A lone phenylalanine sits among arginines in the helical part of this site on a bacterial HTH hxlR-type domain-containing protein, alongside largely nonpolar strand residues and a proline-rich loop. All structures and binding effects described here were computed, and none was measured.

Target sequence: MSDPRLAEPKFPKIACVEDVEDAISILEGRWKMLIVAHLYGEPVLRFSELRRAIPQVSQKMLIQQLRGLEDDGVVMRTIYPQVPPKVEYQLTELGRGLGPVFLALLDWAQLRRASLGEGDVAEDESPGLQN

Starting minibinder, 85 residues: SSEEMEALAEELEELLSEVEEDDNIDEMLESARELAGEVYELMGVEIPEEEAARVAEEVAERDRSEKMDHFIGTVGVALLLLAQQ

Structure prediction before any mutation:
């Protein structure tokens, strides 16, 4: 007696939405996504190399963002107790799992840019009736 | 002692959290080396003085970004040693 055309739509569980929200909150802030993206492309970077890759970030902010990413298990810091000492940053296995997420966000950003550009460019000040 | 190690760890973390773009990086490096020296002494770690002095002279000739790498490393090593206790 059930009609497939009357099947109710499937909705995501509330817990699944909260998990997405939690994931997004880990990357919240101006710099965390850029840091992760650079570490995904270059597997190991020193502090100065990250600064060079993101010249707009302040030293204080980069230190704070790296600490936050480390606390969240996305970035690991490796300390080489040599003379002079060396510190390197890299993504953890968890952090590398963000790669496909970033690629999907890039694809979405391209779609959004095209949508805004097509809409904005197609809209002239006045309709062609004035011509 | 455990209290001394916690106090040094707090000073090292504070030094990291308070760095600013307009801070004198050479003064920050000096502070980091002083704190790290206290950690080394507490842990009984021997430091070859001639090599440390040579490295300090070499770092003094570097640009700010390289000095920041050394600053992060100096504080990082000291914190690593404290965490191993």
């Amino acid at each position: 007696m059930s009609d497939p055309r009357l099947a109710e739509p499937k909705f995501p569980k509330i817990a699944c939405v909260e998990d997405v929200e939690d994931a997004i909150s880990i990357l919240e802030g101006r710099w965390k996504m850029l840091i992760v993206a650079h570490l995904y492309g270059e597997p190991v970077l020193r502090f100065s190399e990250l600064r060079r890759a993101i010249p707009q970030v302040s030293q204080k902010m980069l230190i704070q963002q790296l600490r936050g990413l480390e606390d969240d298990g996305v970035v690991m810091r490796t300390i080489y107790p040599q003379v002079p000492p060396k510190v390197e940053y890299q993504l953890t296995e968890l952090g590398r799992g963000l790669g496909p997420v970033f690629l999907a966000l890039l694809d979405w950003a391209q779609l959004r840019r095209a949508s805004l550009g097509e809409g904005d460019v197609a809209e002239d000040e006045s309709p062609g009736l004035q011509n | 002692s455990s209290e001394e190690m916690e106090a040094l760890a707090e000073e090292l973390e504070e030094l990291l959290s308070e760095v600013e773009e307009d801070d004198n990086i050479d003064e920050m490096l000096e502070s980091a080396r002083e704190l790290a020296g206290e950690v080394y002494e507490l842990m009984g770690v021997e430091i070859p003085e001639e090599e440390a002095a040579r490295v300090a002279e070499e770092v003094a000739e570097r640009d700010r970004s390289e000095k920041m790498d050394h600053f992060i490393g100096t504080v990082g090593v000291a914190l690593l040693l404290l965490a191993q206790q």

Each variant was compared with its parent, the best design at that point. Mutations always refer to the binder.

## M68F and D69A

Two helix 4 mutations added a ring and removed a charge in a starting design that had no reliable pose. For this variant, binding probably deteriorated. It could not be placed reliably either, so no contacts explained the result.

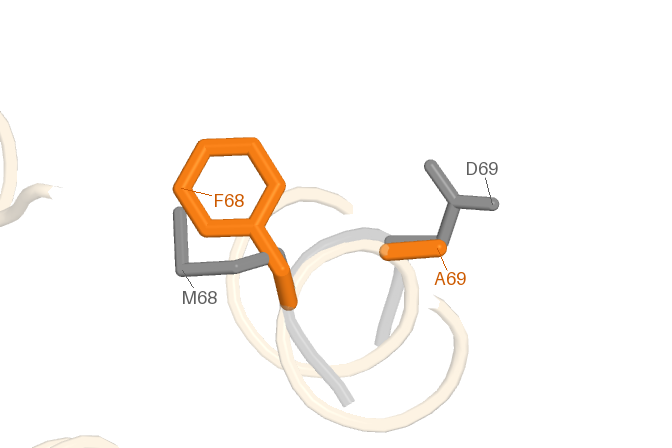
M68F and D69A, with the parent overlaid on the variant: old side chains are gray, new ones orange, and target residues (none close enough here) blue. These views use one predicted model apiece and draw its polar contacts as dashes; the text follows the consensus of the predictions, so the two can differ.

## S65D

Aspartate replaced a helix 4 serine whose contacts were likewise undefined. As a result, predicted affinity increased greatly, and the variant became the parent. In the pose that emerged, D65 lay against target S48 and R51, forming a salt bridge with R51 and a hydrogen bond to target Q59. A short acid plausibly anchored the helix to this basic patch.

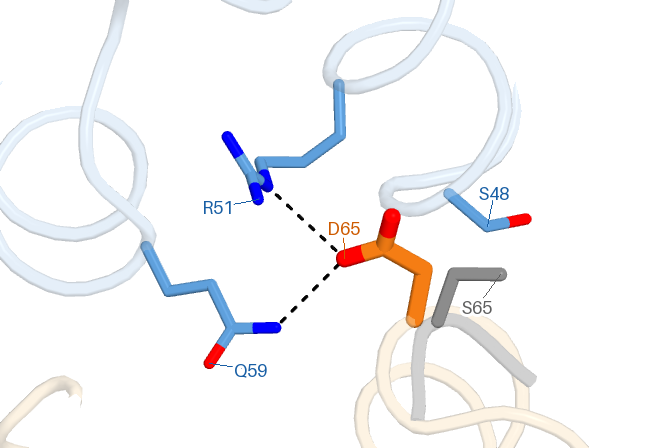
S65D with target S48, R51 and Q59.

## E51V and D69K

Binder E51, in helix 3, touched target V83. In helix 4, D69 paired with target R46 and hydrogen-bonded to the target's S48 side chain and F47 and S48 backbone. Together, the mutations seemed to diminish modelled affinity sharply. No dependable pose remained. Lysine cannot accept hydrogen bonds as aspartate does and may have repelled R46, although its effect was not isolated.

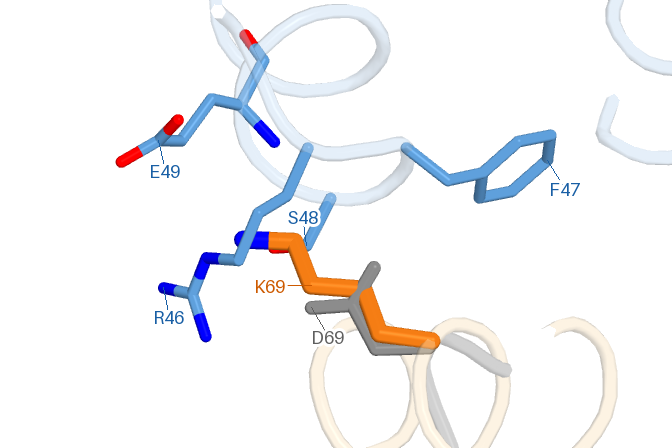
D69K overlaid on the parent's pose, with target R46, F47, S48 and E49.

## E51Y

The helix 3 glutamate resting on target V83 became tyrosine. With E51Y in place, the binder was predicted to underperform its parent. Y51 still touched V83, so the contacts left the decline unexplained; losing negative charge against a basic site may have contributed.

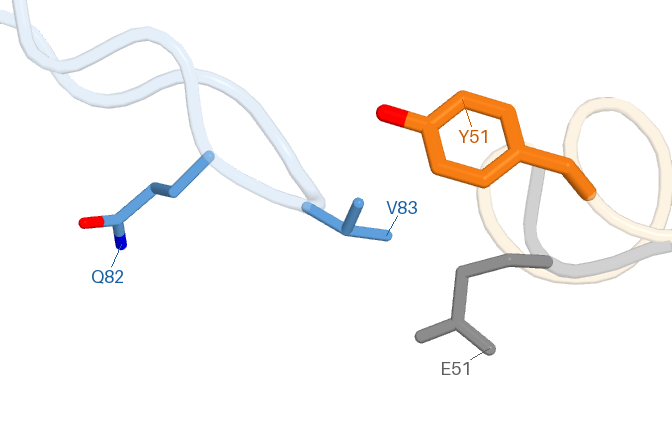
E51Y with target Q82 and V83.

## E66D

This mutation shortened a helix 4 acid that grazed target S48. For E66D, computed binding weakened. D66 gained a salt bridge to target R52, which did not explain the loss but suggested that an added ion pair need not pay off.

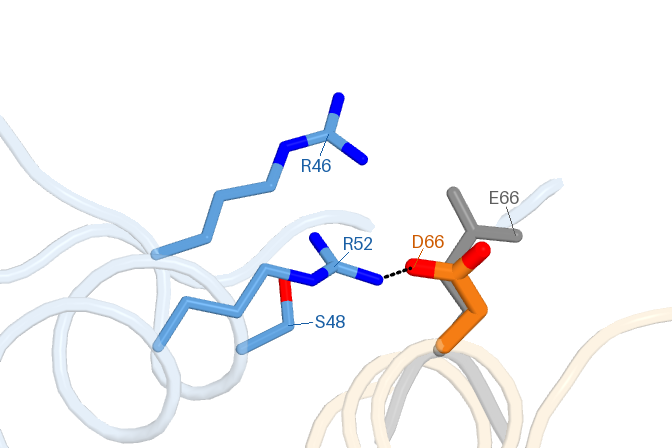
E66D with target R46, S48 and R52.

## R64K and D65E

Both helix 4 mutations preserved charge. Binder R64 had hydrogen-bonded to target Q59, while D65 engaged target S48, R51 and Q59. Predicted affinity fell steeply as a result of the pair. K64 only brushed Q59, and E65 retained R51 but lost its other partners. New contacts, from binder E21 to target R51 and binder I72 to target I63, apparently did not compensate. Side-chain geometry seemed to matter, though either mutation could have been responsible.

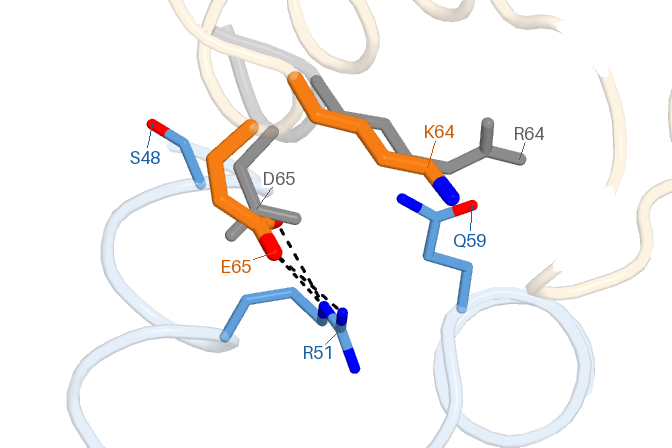
R64K and D65E with target S48, R51 and Q59.

## D65P

Proline replaced the aspartate that bridged to target R51 and bonded to target Q59. D65P appeared to reduce predicted affinity severely. The binder lost its defined pose, probably because proline both removed the carboxylate and disturbed the hydrogen bonding of helix 4.

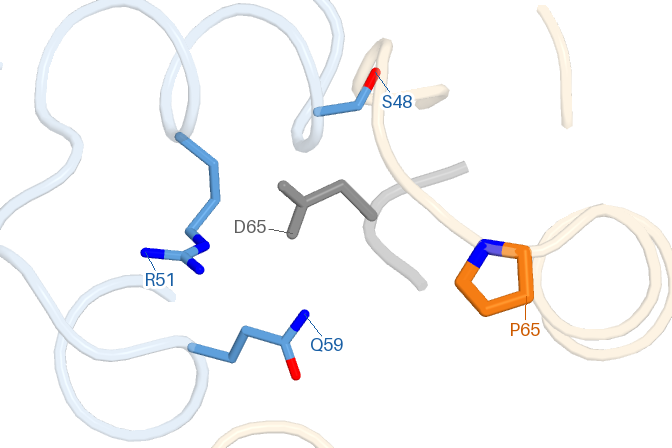
D65P overlaid on the parent's pose, with target S48, R51 and Q59.

## E51L and M68A

Leucine replaced the glutamate beside target V83, and alanine replaced the helix 4 methionine lying against target F47 and Q59. With both in place, the binder was expected to fall far short of its parent. No reliable complex emerged. Alanine may have left a gap beside the phenylalanine, but position 51 also lost its charge, so the cause remained ambiguous.

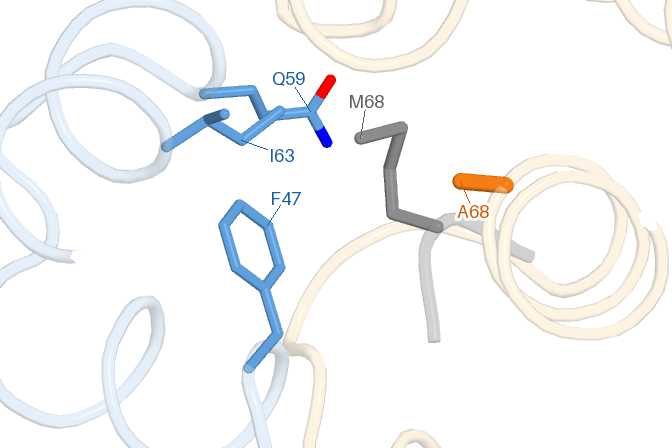
M68A overlaid on the parent's pose, with target F47, Q59 and I63.

## V19E and G73I

Binder V19, in a loop, contacted target I63, while G73 in helix 4 skimmed target P85 and V87. For the double mutant, predicted binding deteriorated drastically. Its placement became uncertain. A charge beside nonpolar I63, or a branched side chain where glycine allowed close approach, could each have accounted for this.

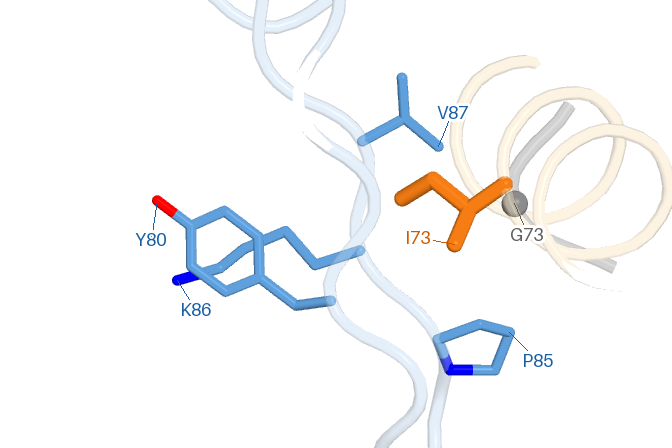
G73I overlaid on the parent's pose, with target Y80, P85, K86 and V87.

## L16I and L79K

Binder L16, in helix 1, scarcely reached target I63, and L79, in helix 4, had no lasting partner. As a result of the two mutations, computed affinity increased, and both were carried forward. I16 now packed against I63, whereas K79 sat near the similarly charged target R67. Improved nonpolar packing was the more natural explanation, but neither mutation was tested alone.

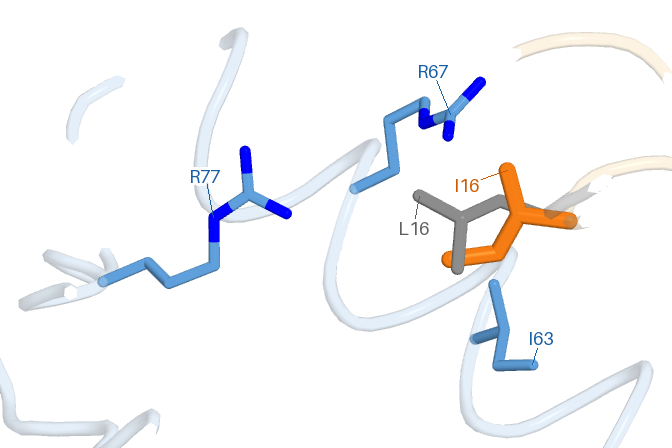
L16I with target I63, R67 and R77.

## M68Y and G73F

Aromatic residues replaced the methionine against target F47 and Q59 and the glycine near target P85 and V87. The pair seemed to diminish modelled affinity greatly. No trustworthy pose survived, perhaps because the rings held helix 4 away from the surface. Every variant altering either position had fared worse, though always with a second mutation present.

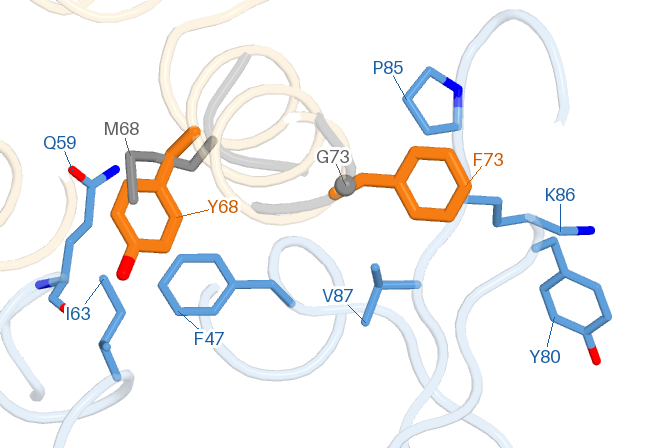
M68Y and G73F overlaid on the parent's pose, with target residues including F47, Q59, P85 and V87.

## P48L

A loop proline touching target V83 became leucine. With P48L in place, the binder roughly matched its parent in predicted affinity, and the parent was kept. L48 made no stable contact, and packing between binder V55 and target V83, and binder D69 and target R46, also lapsed. These packing contacts apparently contributed little.

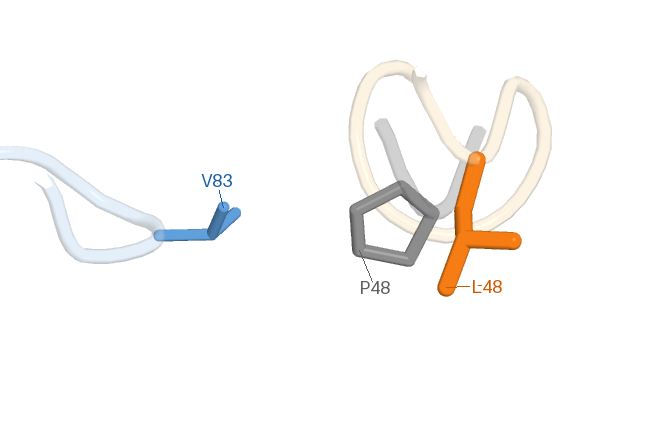
P48L with target V83.

## L80S

Serine replaced a leucine late in helix 4 that rested on target I79. For L80S, binding probably deteriorated. S80 had no persistent partner, suggesting that a small polar side chain could not cover this hydrophobic strand residue.

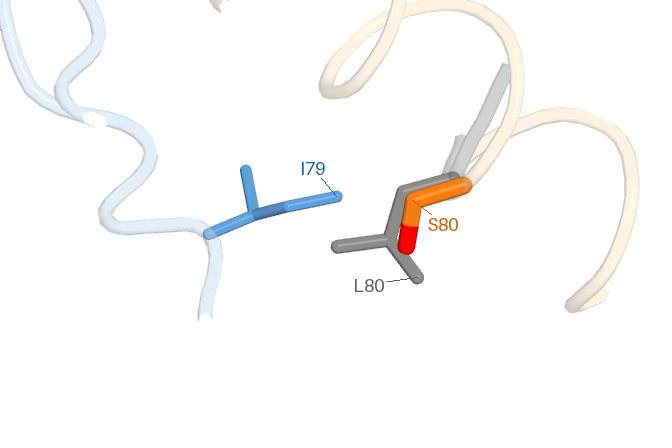
L80S with target I79.

## E21H and P48L

Binder loop residue E21 lay against target S58 and Q59 and hydrogen-bonded to the target backbone at Q59 and K60; P48 touched target V83. As a result of mutating both, expected affinity decreased sharply. Neither new residue held a steady contact. Since P48L alone had been neutral, E21H was the likely cause, presumably by removing a carboxylate suited to backbone NH groups at the start of a target helix.

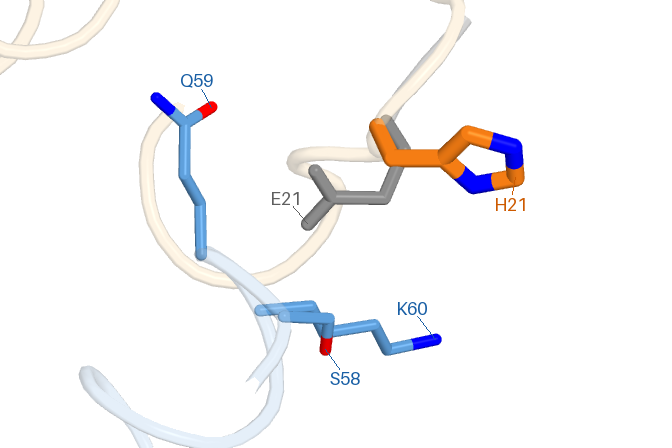
E21H with target S58, Q59 and K60.

## R64K

The helix 4 arginine that touched and hydrogen-bonded to target Q59 became lysine, this time alone. R64K seemed to leave predicted affinity intact and was not adopted. K64 kept Q59 through packing and a backbone hydrogen bond. Elsewhere, binder P48 and L80 lost their packing, and binder K79 approached target R77. Although the parent had since changed, this tolerance pointed to D65E as the damaging half of the earlier pair.

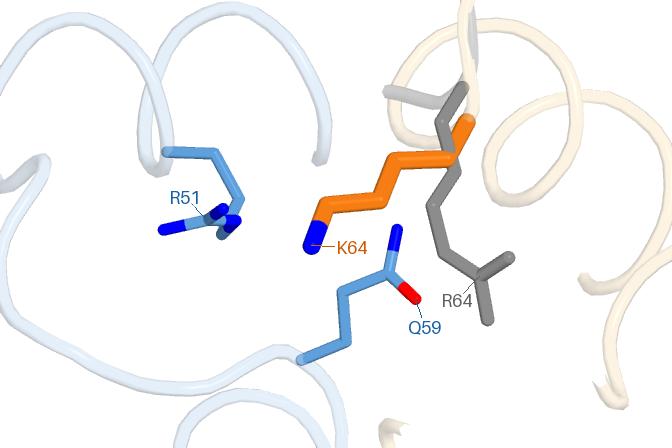
R64K with target R51 and Q59.

## G76D

Aspartate replaced a helix 4 glycine in faint contact with target I79. With G76D in place, the binder was predicted to outperform its parent, which it then replaced. D76 packed against target R77, I79 and V87 and formed a salt bridge with R77, while binder P48 lost target V83. The acid probably filled available space while complementing the strand's positive charge.

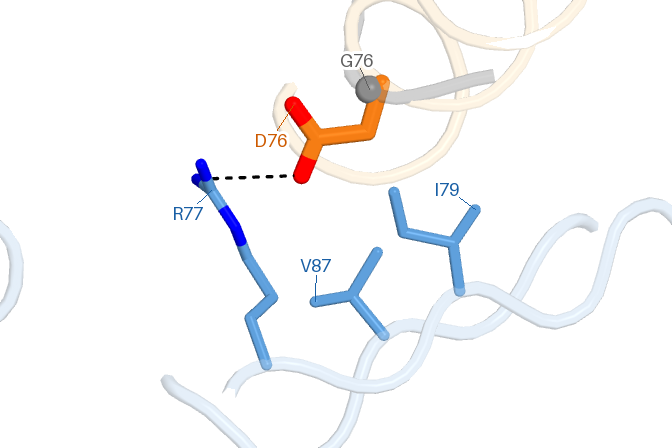
G76D with target R77, I79 and V87.

## V77Q

A helix 4 valine against target P81 became glutamine. For V77Q, modelled binding worsened. Q77 contacted target P85 instead, and a long polar side chain may have suited this proline-rich loop less well than compact valine.

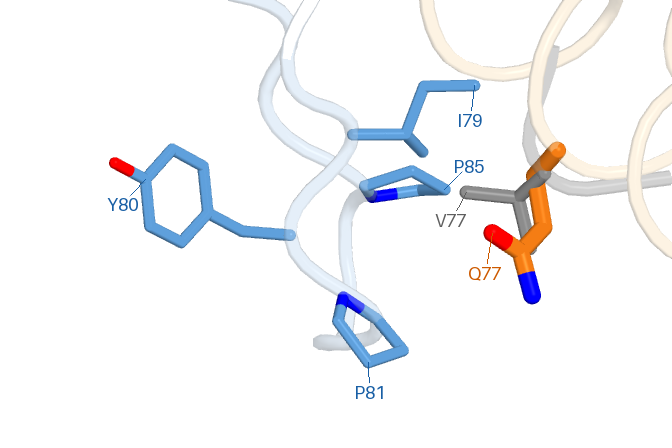
V77Q with target I79, Y80, P81 and P85.

## I72L

The helix 4 isoleucine contacting target F47 and V87 was exchanged for its isomer. Predicted affinity held about level, and the parent was retained. L72 kept F47 but lost V87; binder D76 stopped packing against target R77, and binder K79 drew near that arginine. The position apparently tolerated a modest change in hydrophobic shape.

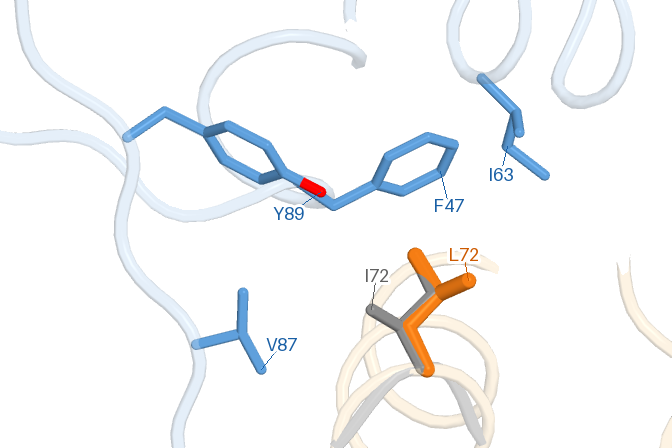
I72L with target F47, I63, V87 and Y89.

## The resulting design

The best design carried L16I, S65D, G76D and L79K. It had a confidently modelled interface and was predicted to bind far better than the start.

Final sequence: SSEEMEALAEELEELISEVEEDDNIDEMLESARELAGEVYELMGVEIPEEEAARVAEEVAERDRDEKMDHFIGTVDVAKLLLAQQ

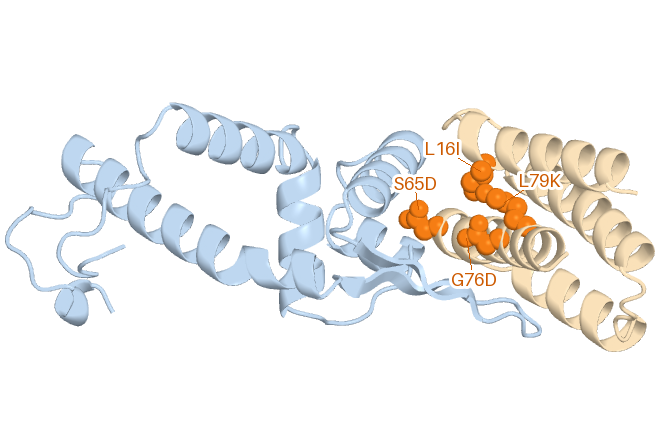
The final complex, with the target pale blue, the binder pale orange and side chains differing from the start as orange spheres.

The predictions favored a binder whose helix 4 presented well-placed acids to this basic site: D65 to target R51 and Q59, D76 to target R77, and probably D69 to the target backbone at F47 and S48. In the binder's loop, E21 appeared to provide another backbone anchor at target Q59 and K60.

Around these, they favored nonpolar packing: isoleucine or leucine at binder position 72 against target F47, V77 against target P81, and L80 against target I79. Support for binder M68 beside target F47, binder I16 and V19 beside target I63, and glycine at position 73 came only from paired mutations. Position 64 accepted arginine or lysine.

The predictions argued against proline and probably glutamate at 65, removal of the acids at 21, 51 or 69, shortening of E66, polar residues at 77 or 80, and, tentatively, bulk at 73. Complementary charge seemed to help only where the side chain's length and position also fitted.